The target was human Toll-like receptor 5 (TLR5).

Target sequence: YKYDAYLCFSSKDFTWVQNALLKHLDTQYSDQNRFNLCFEERDFVPGENRIANIQDAIWNSRKIVCLVSRHFLRDGWCLEAFSYAQGRCLSDLNSALIMVVVGSLSQYQLMKHQSIRGFVQKQQYLRWPEDLQDVGWFLHKLSQQI

Starting nanobody (numbered sequentially, not by an antibody scheme): EVQLVESGGGLVQPGGSLRLSCAASGFTFSDYAMGWFRQAPGQEREFVALISWSGGSTDYSDSAKGRFTISRDNAKNTVYLQMNSLKPEDTGVYFCAAVEYIYPTSSEYDYWGQGTQVTVSS

Modelled complex:
Amino acid sequence: YKYDAYLCFSSKDFTWVQNALLKHLDTQYSDQNRFNLCFEERDFVPGENRIANIQDAIWNSRKIVCLVSRHFLRDGWCLEAFSYAQGRCLSDLNSALIMVVVGSLSQYQLMKHQSIRGFVQKQQYLRWPEDLQDVGWFLHKLSQQI
Amino acid sequence: EVQLVESGGGLVQPGGSLRLSCAASGFTFSDYAMGWFRQAPGQEREFVALISWSGGSTDYSDSAKGRFTISRDNAKNTVYLQMNSLKPEDTGVYFCAAVEYIYPTSSEYDYWGQGTQVTVSS
Repeated sequence: YKYDAYLCFSSKDFTWVQNALLKHLDTQYSDQNRFNLCFEERDFVPGENRIANIQDAIWNSRKIVCLVSRHFLRDGWCLEAFSYAQGRCLSDLNSALIMVVVGSLSQYQLMKHQSIRGFVQKQQYLRWPEDLQDVGWFLHKLSQQI
Repeated sequence: EVQLVESGGGLVQPGGSLRLSCAASGFTFSDYAMGWFRQAPGQEREFVALISWSGGSTDYSDSAKGRFTISRDNAKNTVYLQMNSLKPEDTGVYFCAAVEYIYPTSSEYDYWGQGTQVTVSS
């Protein structure tokens, strides 16, 4: 694989993704970091082939990490990427798609979205912590799953 | 338009108390963690207190712990900082800040207020 993981997230979440995840995980942010990550703002070619860029990122990455926030759930491209990544997971073992819930989303709110409902029902996701003291533990756990 | 408007600052004697308020508008307040920062002249802005979107989790700097209490009222879109046992070292401009999700770097919040002056002097 070209990448250890593709990070799929809404562009509205980019500042959080940069500070919370990329600075601690991505080798281009620090050579002490562990993973060669892919994300749209850096690695996609601007243009009309957004679907092709998403599909290439999913197939060229060992893992797919979907950062499910309320902004993610309002973005049709993010939901399509999640559904496409699920199709790849059915052809590979079920460990390729990692779902991370971010923000004040309840299970009831998540269940309203058919694209993610299977993961939500099985409790097959990580949740970004509400308590700052738990962030280090979360980053370690996410790193183990990548 | 997002706005954070601090109030409640002023001049107080050492050992006194102040309650700061920050009224928020232009975003869904209950989705955001809220923080207080302060800046003395010639110093970098420093963290004081943080409260999670639900109010279920709080964090304090070493200098604030035991003296200051952060709280929020999601029905009024307002975060508070109760400051007791004030010292001259607490003098500075106090800023309210909002971040949608908690992360390790506390200096990169999404929205900032303009600040309110707190002066502790006899």

All structures and effects on binding described here were computed predictions, not measurements.

The first variant changed the binder's CDR3: T to S at position 105, S to G at 107 and E to T at 108. Of the old residues, only E108 had a steady contact, hydrogen bonding and packing with target N19. What this variant did to predicted binding was improve it, and it became the running best. T108 lay against target W16 and N19, while S105 and G107 grazed the same helix. Binder E100 and Y101 gained packing with target H71 and S69, so the smaller side chains may have let the loop settle differently.

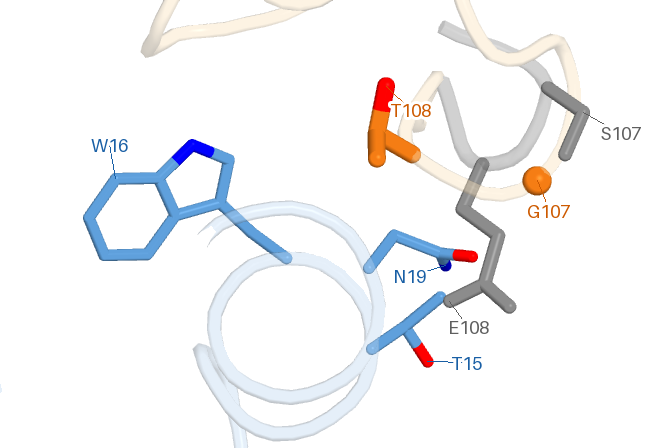
E to T at 108 and S to G at 107 near target T15, W16 and N19, with the old binder laid onto the new pose (old side chains gray, new orange, target blue). Dashes in these pictures mark polar contacts in a single prediction; some don't hold up in repeat predictions, and the text doesn't count them.

Next came V to P at position 99 and P to D at 104. V99 had no steady target contact, and P104 rested on target L132. This variant was predicted to be a far worse binder than the running best. It could not be placed on the target with confidence. Proline restricts the backbone and might have distorted the base of CDR3, though its effect was not isolated.

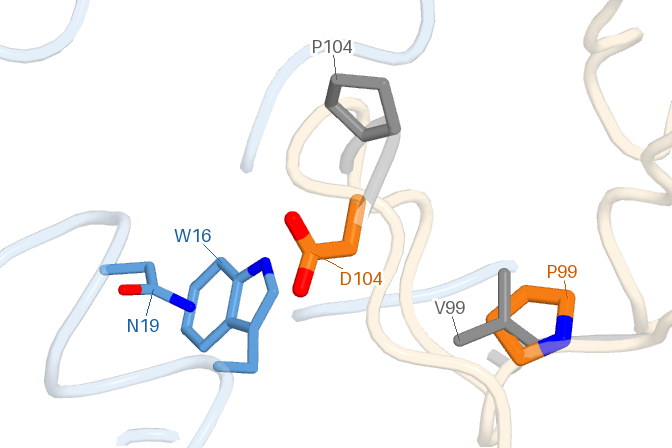
P to D at 104 and V to P at 99 with target W16 and N19, the old binder overlaid on the new pose.

D to N at position 31 was paired with I to L at 102. In CDR1, D31 formed a salt bridge with target R70 and a hydrogen bond to target S104. In CDR3, I102 made a backbone hydrogen bond to target W128 and packed along P129 to L132. With these mutations, predicted affinity fell sharply. N31 hydrogen bonded to both partners but lacked the salt bridge, and L102 kept the backbone bond but lost target P129 and D131. Either the missing charge or the altered shape could have been responsible.

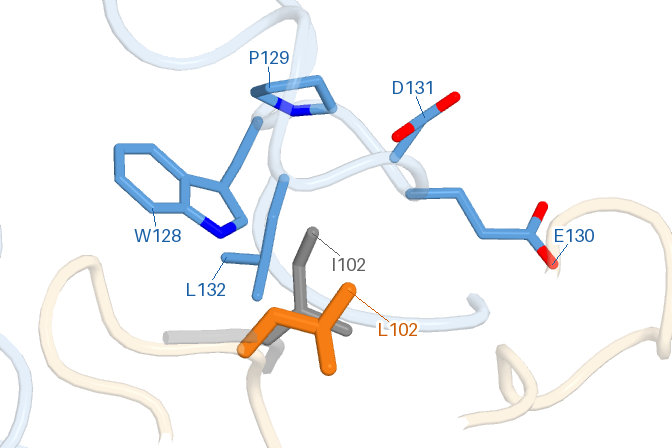
I to L at 102 beside target W128 through L132.

Another variant combined F to R at position 27, a CDR1 site without steady target contact, and P to D at 104, where proline lay against target L132. What it did to modelled binding was essentially nothing, and it was not kept. R27 stayed off the target and D104 only brushed L132. New hydrogen bonds from binder Y32 and Y103 to target R70 and N19 may have offset packing lost elsewhere.

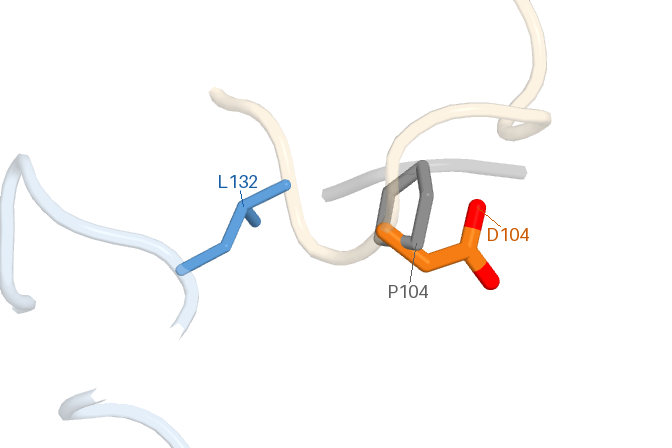
P to D at 104 beside target L132.

Two CDR3 tyrosines were replaced together, Y to S at position 101 and Y to N at 103. Y101 hydrogen bonded to target D13 and sat among target W16, S69, V102 and G103. Y103 touched target A20 and V135 and hydrogen bonded to H24. The variant was computed to be a much worse binder than the running best. No reliable pose emerged, which suggested that small polar side chains could not fill the space left by one or both rings.

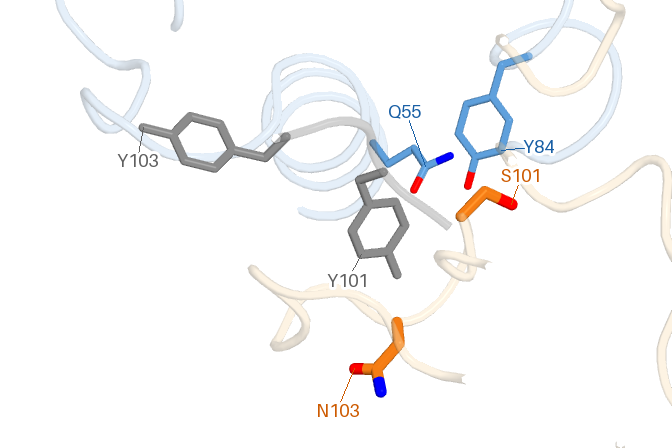
Y to S at 101 and Y to N at 103 with target Q55 and Y84, the old binder overlaid on the new pose.

S to D at position 30 was tried with P to D at 104. S30 in CDR1 had no steady partner, while P104 contacted target L132. With this pair in the binder, predicted affinity rose, and the variant became the running best. D30 only grazed target S104, and D104 did the same at target L132, although binder Y103 gained a hydrogen bond to target N19. That bond had also appeared in the neutral variant carrying D104, so the contacts did not explain the gain.

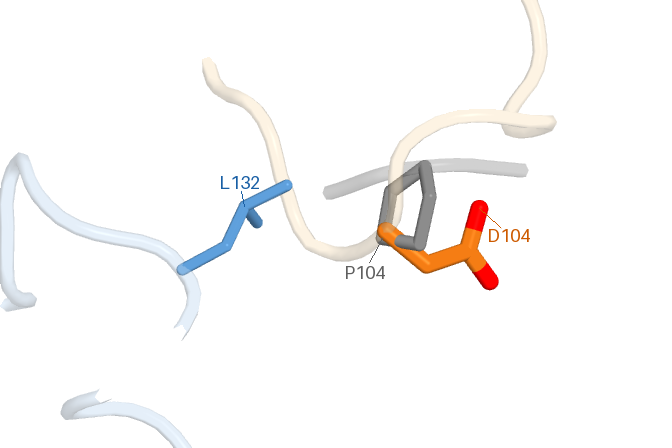
The P to D mutation at 104, shown with target L132.

The next mutations were D to S at position 30, which had lightly touched target S104, and S to R at 54 in CDR2. S54 made hydrogen bonds to target E130, one involving backbone. Their predicted effect was to reduce binding relative to the running best. R54 formed a salt bridge with E130 instead, and the hydrogen bond to target S104 passed from binder D31 to W53. A compact serine may have suited this glutamate better than a long arginine, though the reversion at 30 could have contributed.

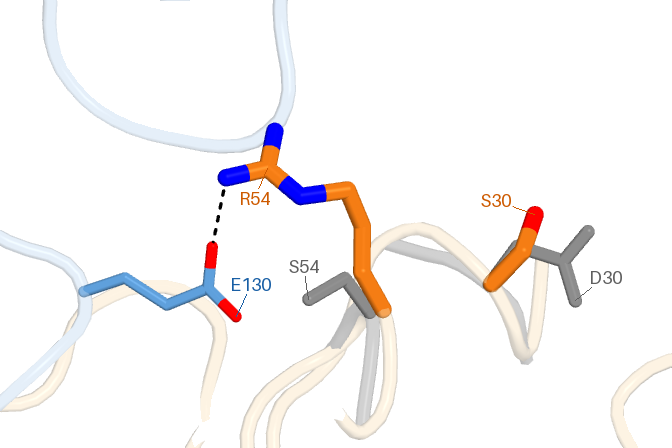
S to R at 54 and D to S at 30, with target E130.

D to S at position 30 was then joined by D to G at 104. The two aspartates had only skimmed target S104 and L132, respectively. This variant was a far worse binder than the running best in the prediction, and its placement was uncertain. Losing such faint contacts hardly accounted for that, but glycine may have made CDR3 too flexible.

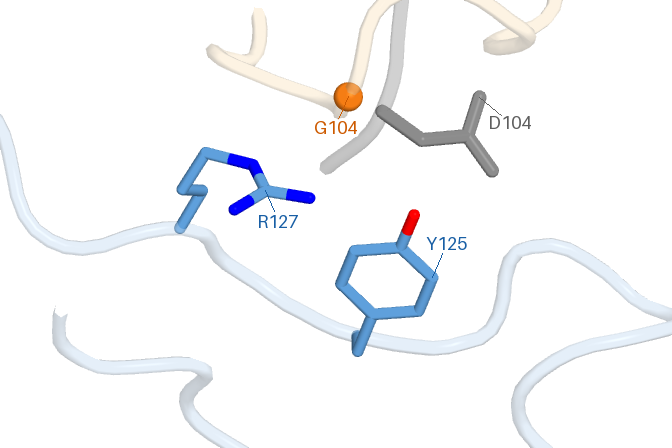
D to G at 104 with target Y125 and R127, the old binder overlaid on the new pose.

Another variant paired D to S at position 30 with T to E at 108. D30 grazed target S104, and T108 by now had no steady contact. When these went into the binder, expected affinity held, and the running best was unchanged. S30 kept the light contact and E108 packed against target T15. The aspartate at 30 therefore seemed dispensable, pointing to positions 54 and 104 as the likelier causes of the two preceding losses.

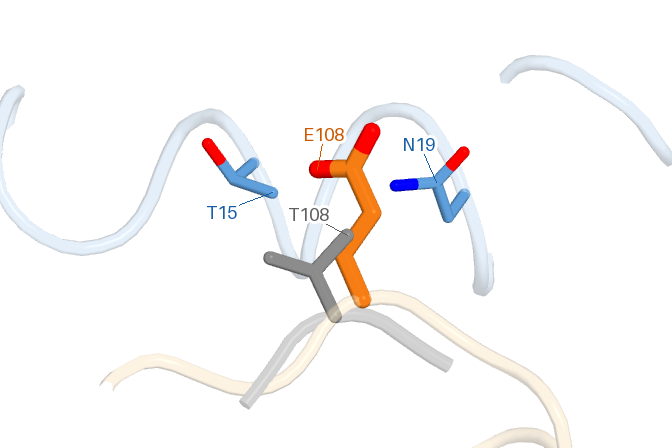
T to E at 108 near target T15 and N19.

D to S at position 30, at the fringe of target S104, was also combined with E to Q at 100. In CDR3, E100 formed a salt bridge with target R70 and a hydrogen bond to H71. What this did to computed binding was reduce it greatly. Q100 lost both interactions and merely brushed target W16 and H71, while S30 still skimmed target S104. Glutamine is about the size of glutamate, so the lost negative charge was the probable cause.

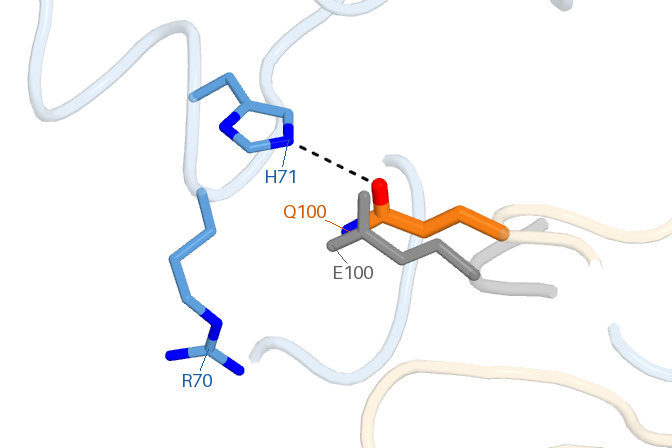
E to Q at 100 beside target R70 and H71.

Within CDR1, D to S at position 30 came with A to T at 33. D30 lightly touched target S104, and A33 had no steady partner. The variant was predicted to be a slightly better binder and became the running best. Neither new residue held a target contact. Binder Y101 regained packing with target S69, while L50 lost its packing on target L132 and Y103 its hydrogen bond to target N19, leaving the small gain unexplained.

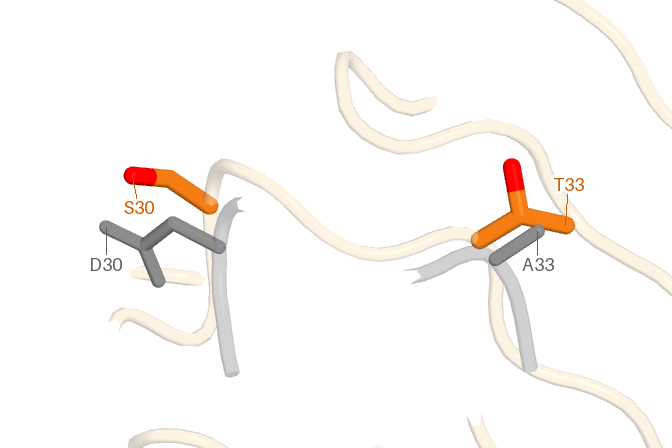
D to S at 30 and A to T at 33, with no target residue near enough to draw.

A broader variant carried G to Y at position 55 and S to Y at 57 in CDR2, plus Y to Q at 103 and D to N at 104 in CDR3. G55 and D104 grazed target E130 and L132, S57 hydrogen bonded to target D131, and Y103 lay across target W16, N19 and A20. With these mutations, modelled affinity fell steeply. There was no dependable pose to inspect. Crowding in CDR2 and loss of the ring at 103 were both plausible causes.

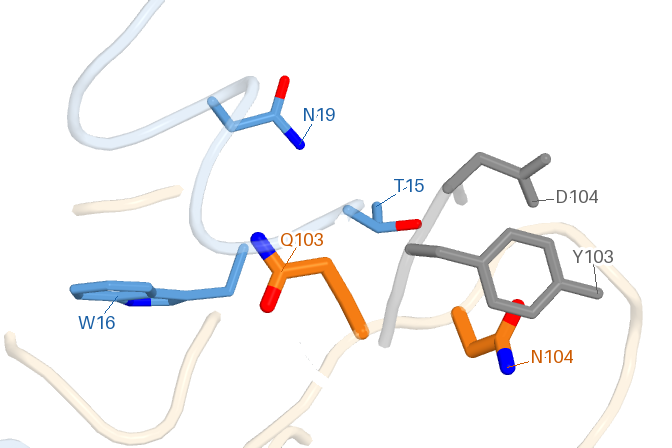
Y to Q at 103 and D to N at 104 with target T15, W16 and N19, the old binder overlaid on the new pose.

T to A at position 33 accompanied I to R at 102. T33 had no steady contact, whereas I102 made its backbone hydrogen bond to target W128 and packed against L132. The predicted effect was to reduce binding. R102 preserved both contacts, but binder E100 lost its salt bridge to target R70, and S57 its hydrogen bond to target D131. A long, charged side chain at this hydrophobic spot may have disturbed the wider fit, although the mutation at 33 could have shared the blame.

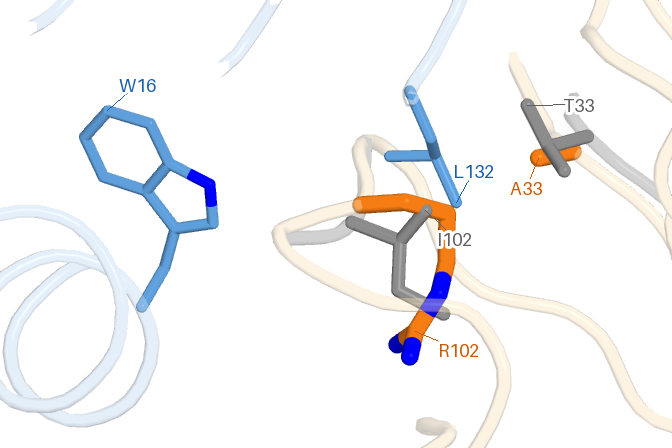
I to R at 102 and T to A at 33, with target W16 and L132.

T to Y at position 33 was combined with four CDR3 mutations: D to E at 104, S to A at 105, S to T at 106 and T to E at 108. T33 and S106 had no steady contacts, D104 and S105 skimmed target L132, and T108 skimmed target T15. This variant was computed to be a better binder than the running best and replaced it. Y33 packed against target E130 and hydrogen bonded to its backbone, while the mutated CDR3 residues remained peripheral. The reach of the tyrosine offered a plausible explanation, but no variant tested it alone.

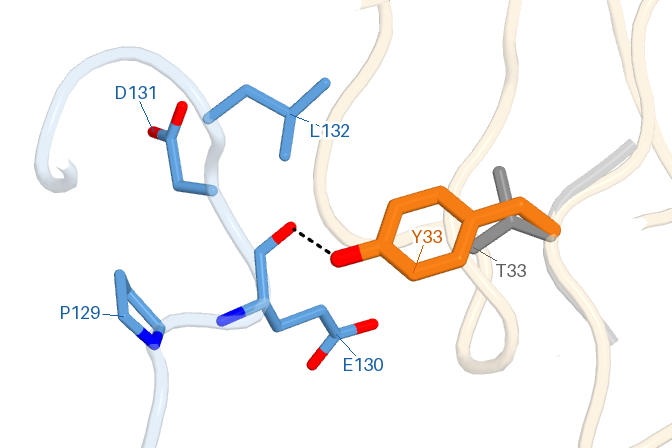
T to Y at 33 beside target P129, E130, D131 and L132.

A single mutation, I to V at position 102, shortened the residue that bonded through backbone to target W128 and rested on L132. With valine in the binder, predicted affinity held, and the mutation was not carried forward. Both contacts survived, and binder Y103 gained a hydrogen bond to target N19. Valine is hydrophobic and beta-branched like isoleucine, which probably preserved the fit.

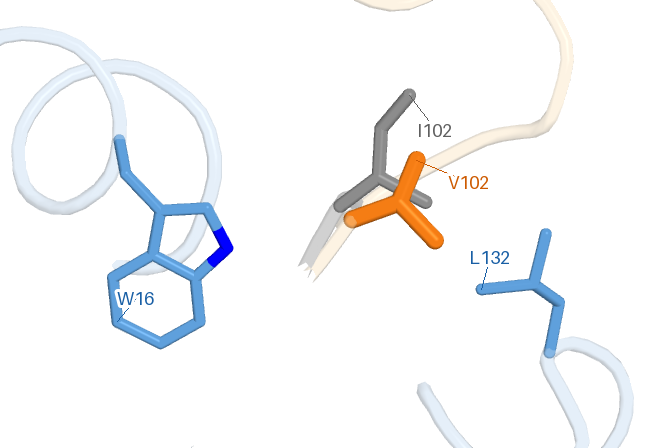
I to V at 102 near target W16 and L132.

G to A at position 35 in CDR1 was tried with E to D at 104 and G to Q at 107. Neither glycine had a steady target contact, and E104 just reached target L132. This did essentially nothing to expected binding, so the running best stood. A35 and Q107 found no partners, and D104 still grazed L132. Binder Y101 lost target D13 but bonded to the backbone of R70, and I102 gained a backbone hydrogen bond to target W16, perhaps an even exchange.

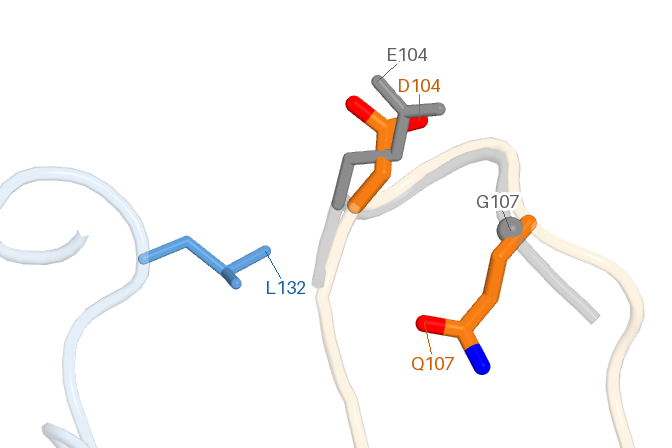
E to D at 104 and G to Q at 107, with target L132.

D to L at position 59 altered a CDR2 residue that had no steady target contact in the running best. The variant was predicted to be about as good a binder, and it was not kept. L59 packed against target Q133, and binder Y101 gained a hydrogen bond to target S69. A leucine against a polar residue at the rim probably had little to add.

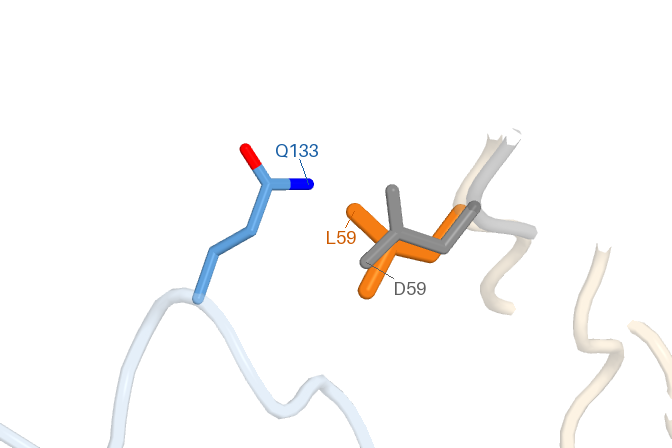
D to L at 59 beside target Q133.

The overall best was the variant that introduced Y33, and it was predicted to bind far better than the starting nanobody, with a confidently modelled interface. Its net mutations were A to Y at position 33, P to E at 104, T to A at 105, S to T at 106 and S to G at 107.

Final sequence: EVQLVESGGGLVQPGGSLRLSCAASGFTFSDYYMGWFRQAPGQEREFVALISWSGGSTDYSDSAKGRFTISRDNAKNTVYLQMNSLKPEDTGVYFCAAVEYIYEATGEYDYWGQGTQVTVSS

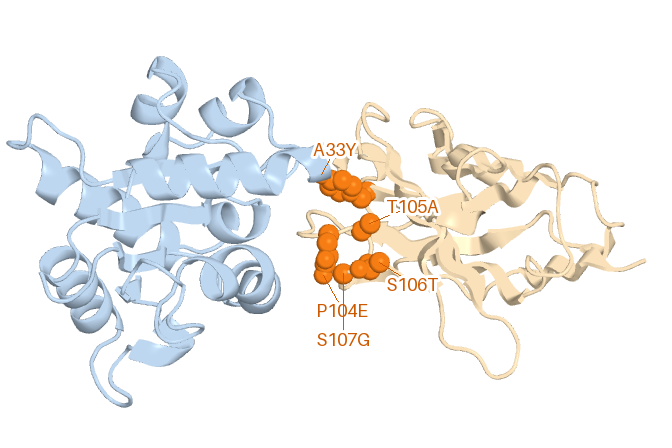
The whole final complex, with the target pale blue, the binder pale orange and side chains that differ from the start as orange spheres.

For this face of TLR5, the predictions favored acidic residues at binder positions 31 and 100, both paired with target R70. Around target E130 and D131, the favored design used small hydrogen-bonding serines at 52, 54 and 57 and aromatic rings at 33 and 53. In CDR3, the predictions favored Y101 against target D13 and W16, isoleucine or valine at 102 against target L132, and Y103 over target N19 and A20. Binder positions 30, 59 and 105 to 108 tolerated change, and 104 accepted either acidic residue. The mutations to avoid, all inferred from variants with several changes, were those that neutralized 31 or 100, removed the rings at 101 and 103, added bulk at 54, 55 or 57, put leucine or arginine at 102, or introduced proline at 99 or glycine at 104.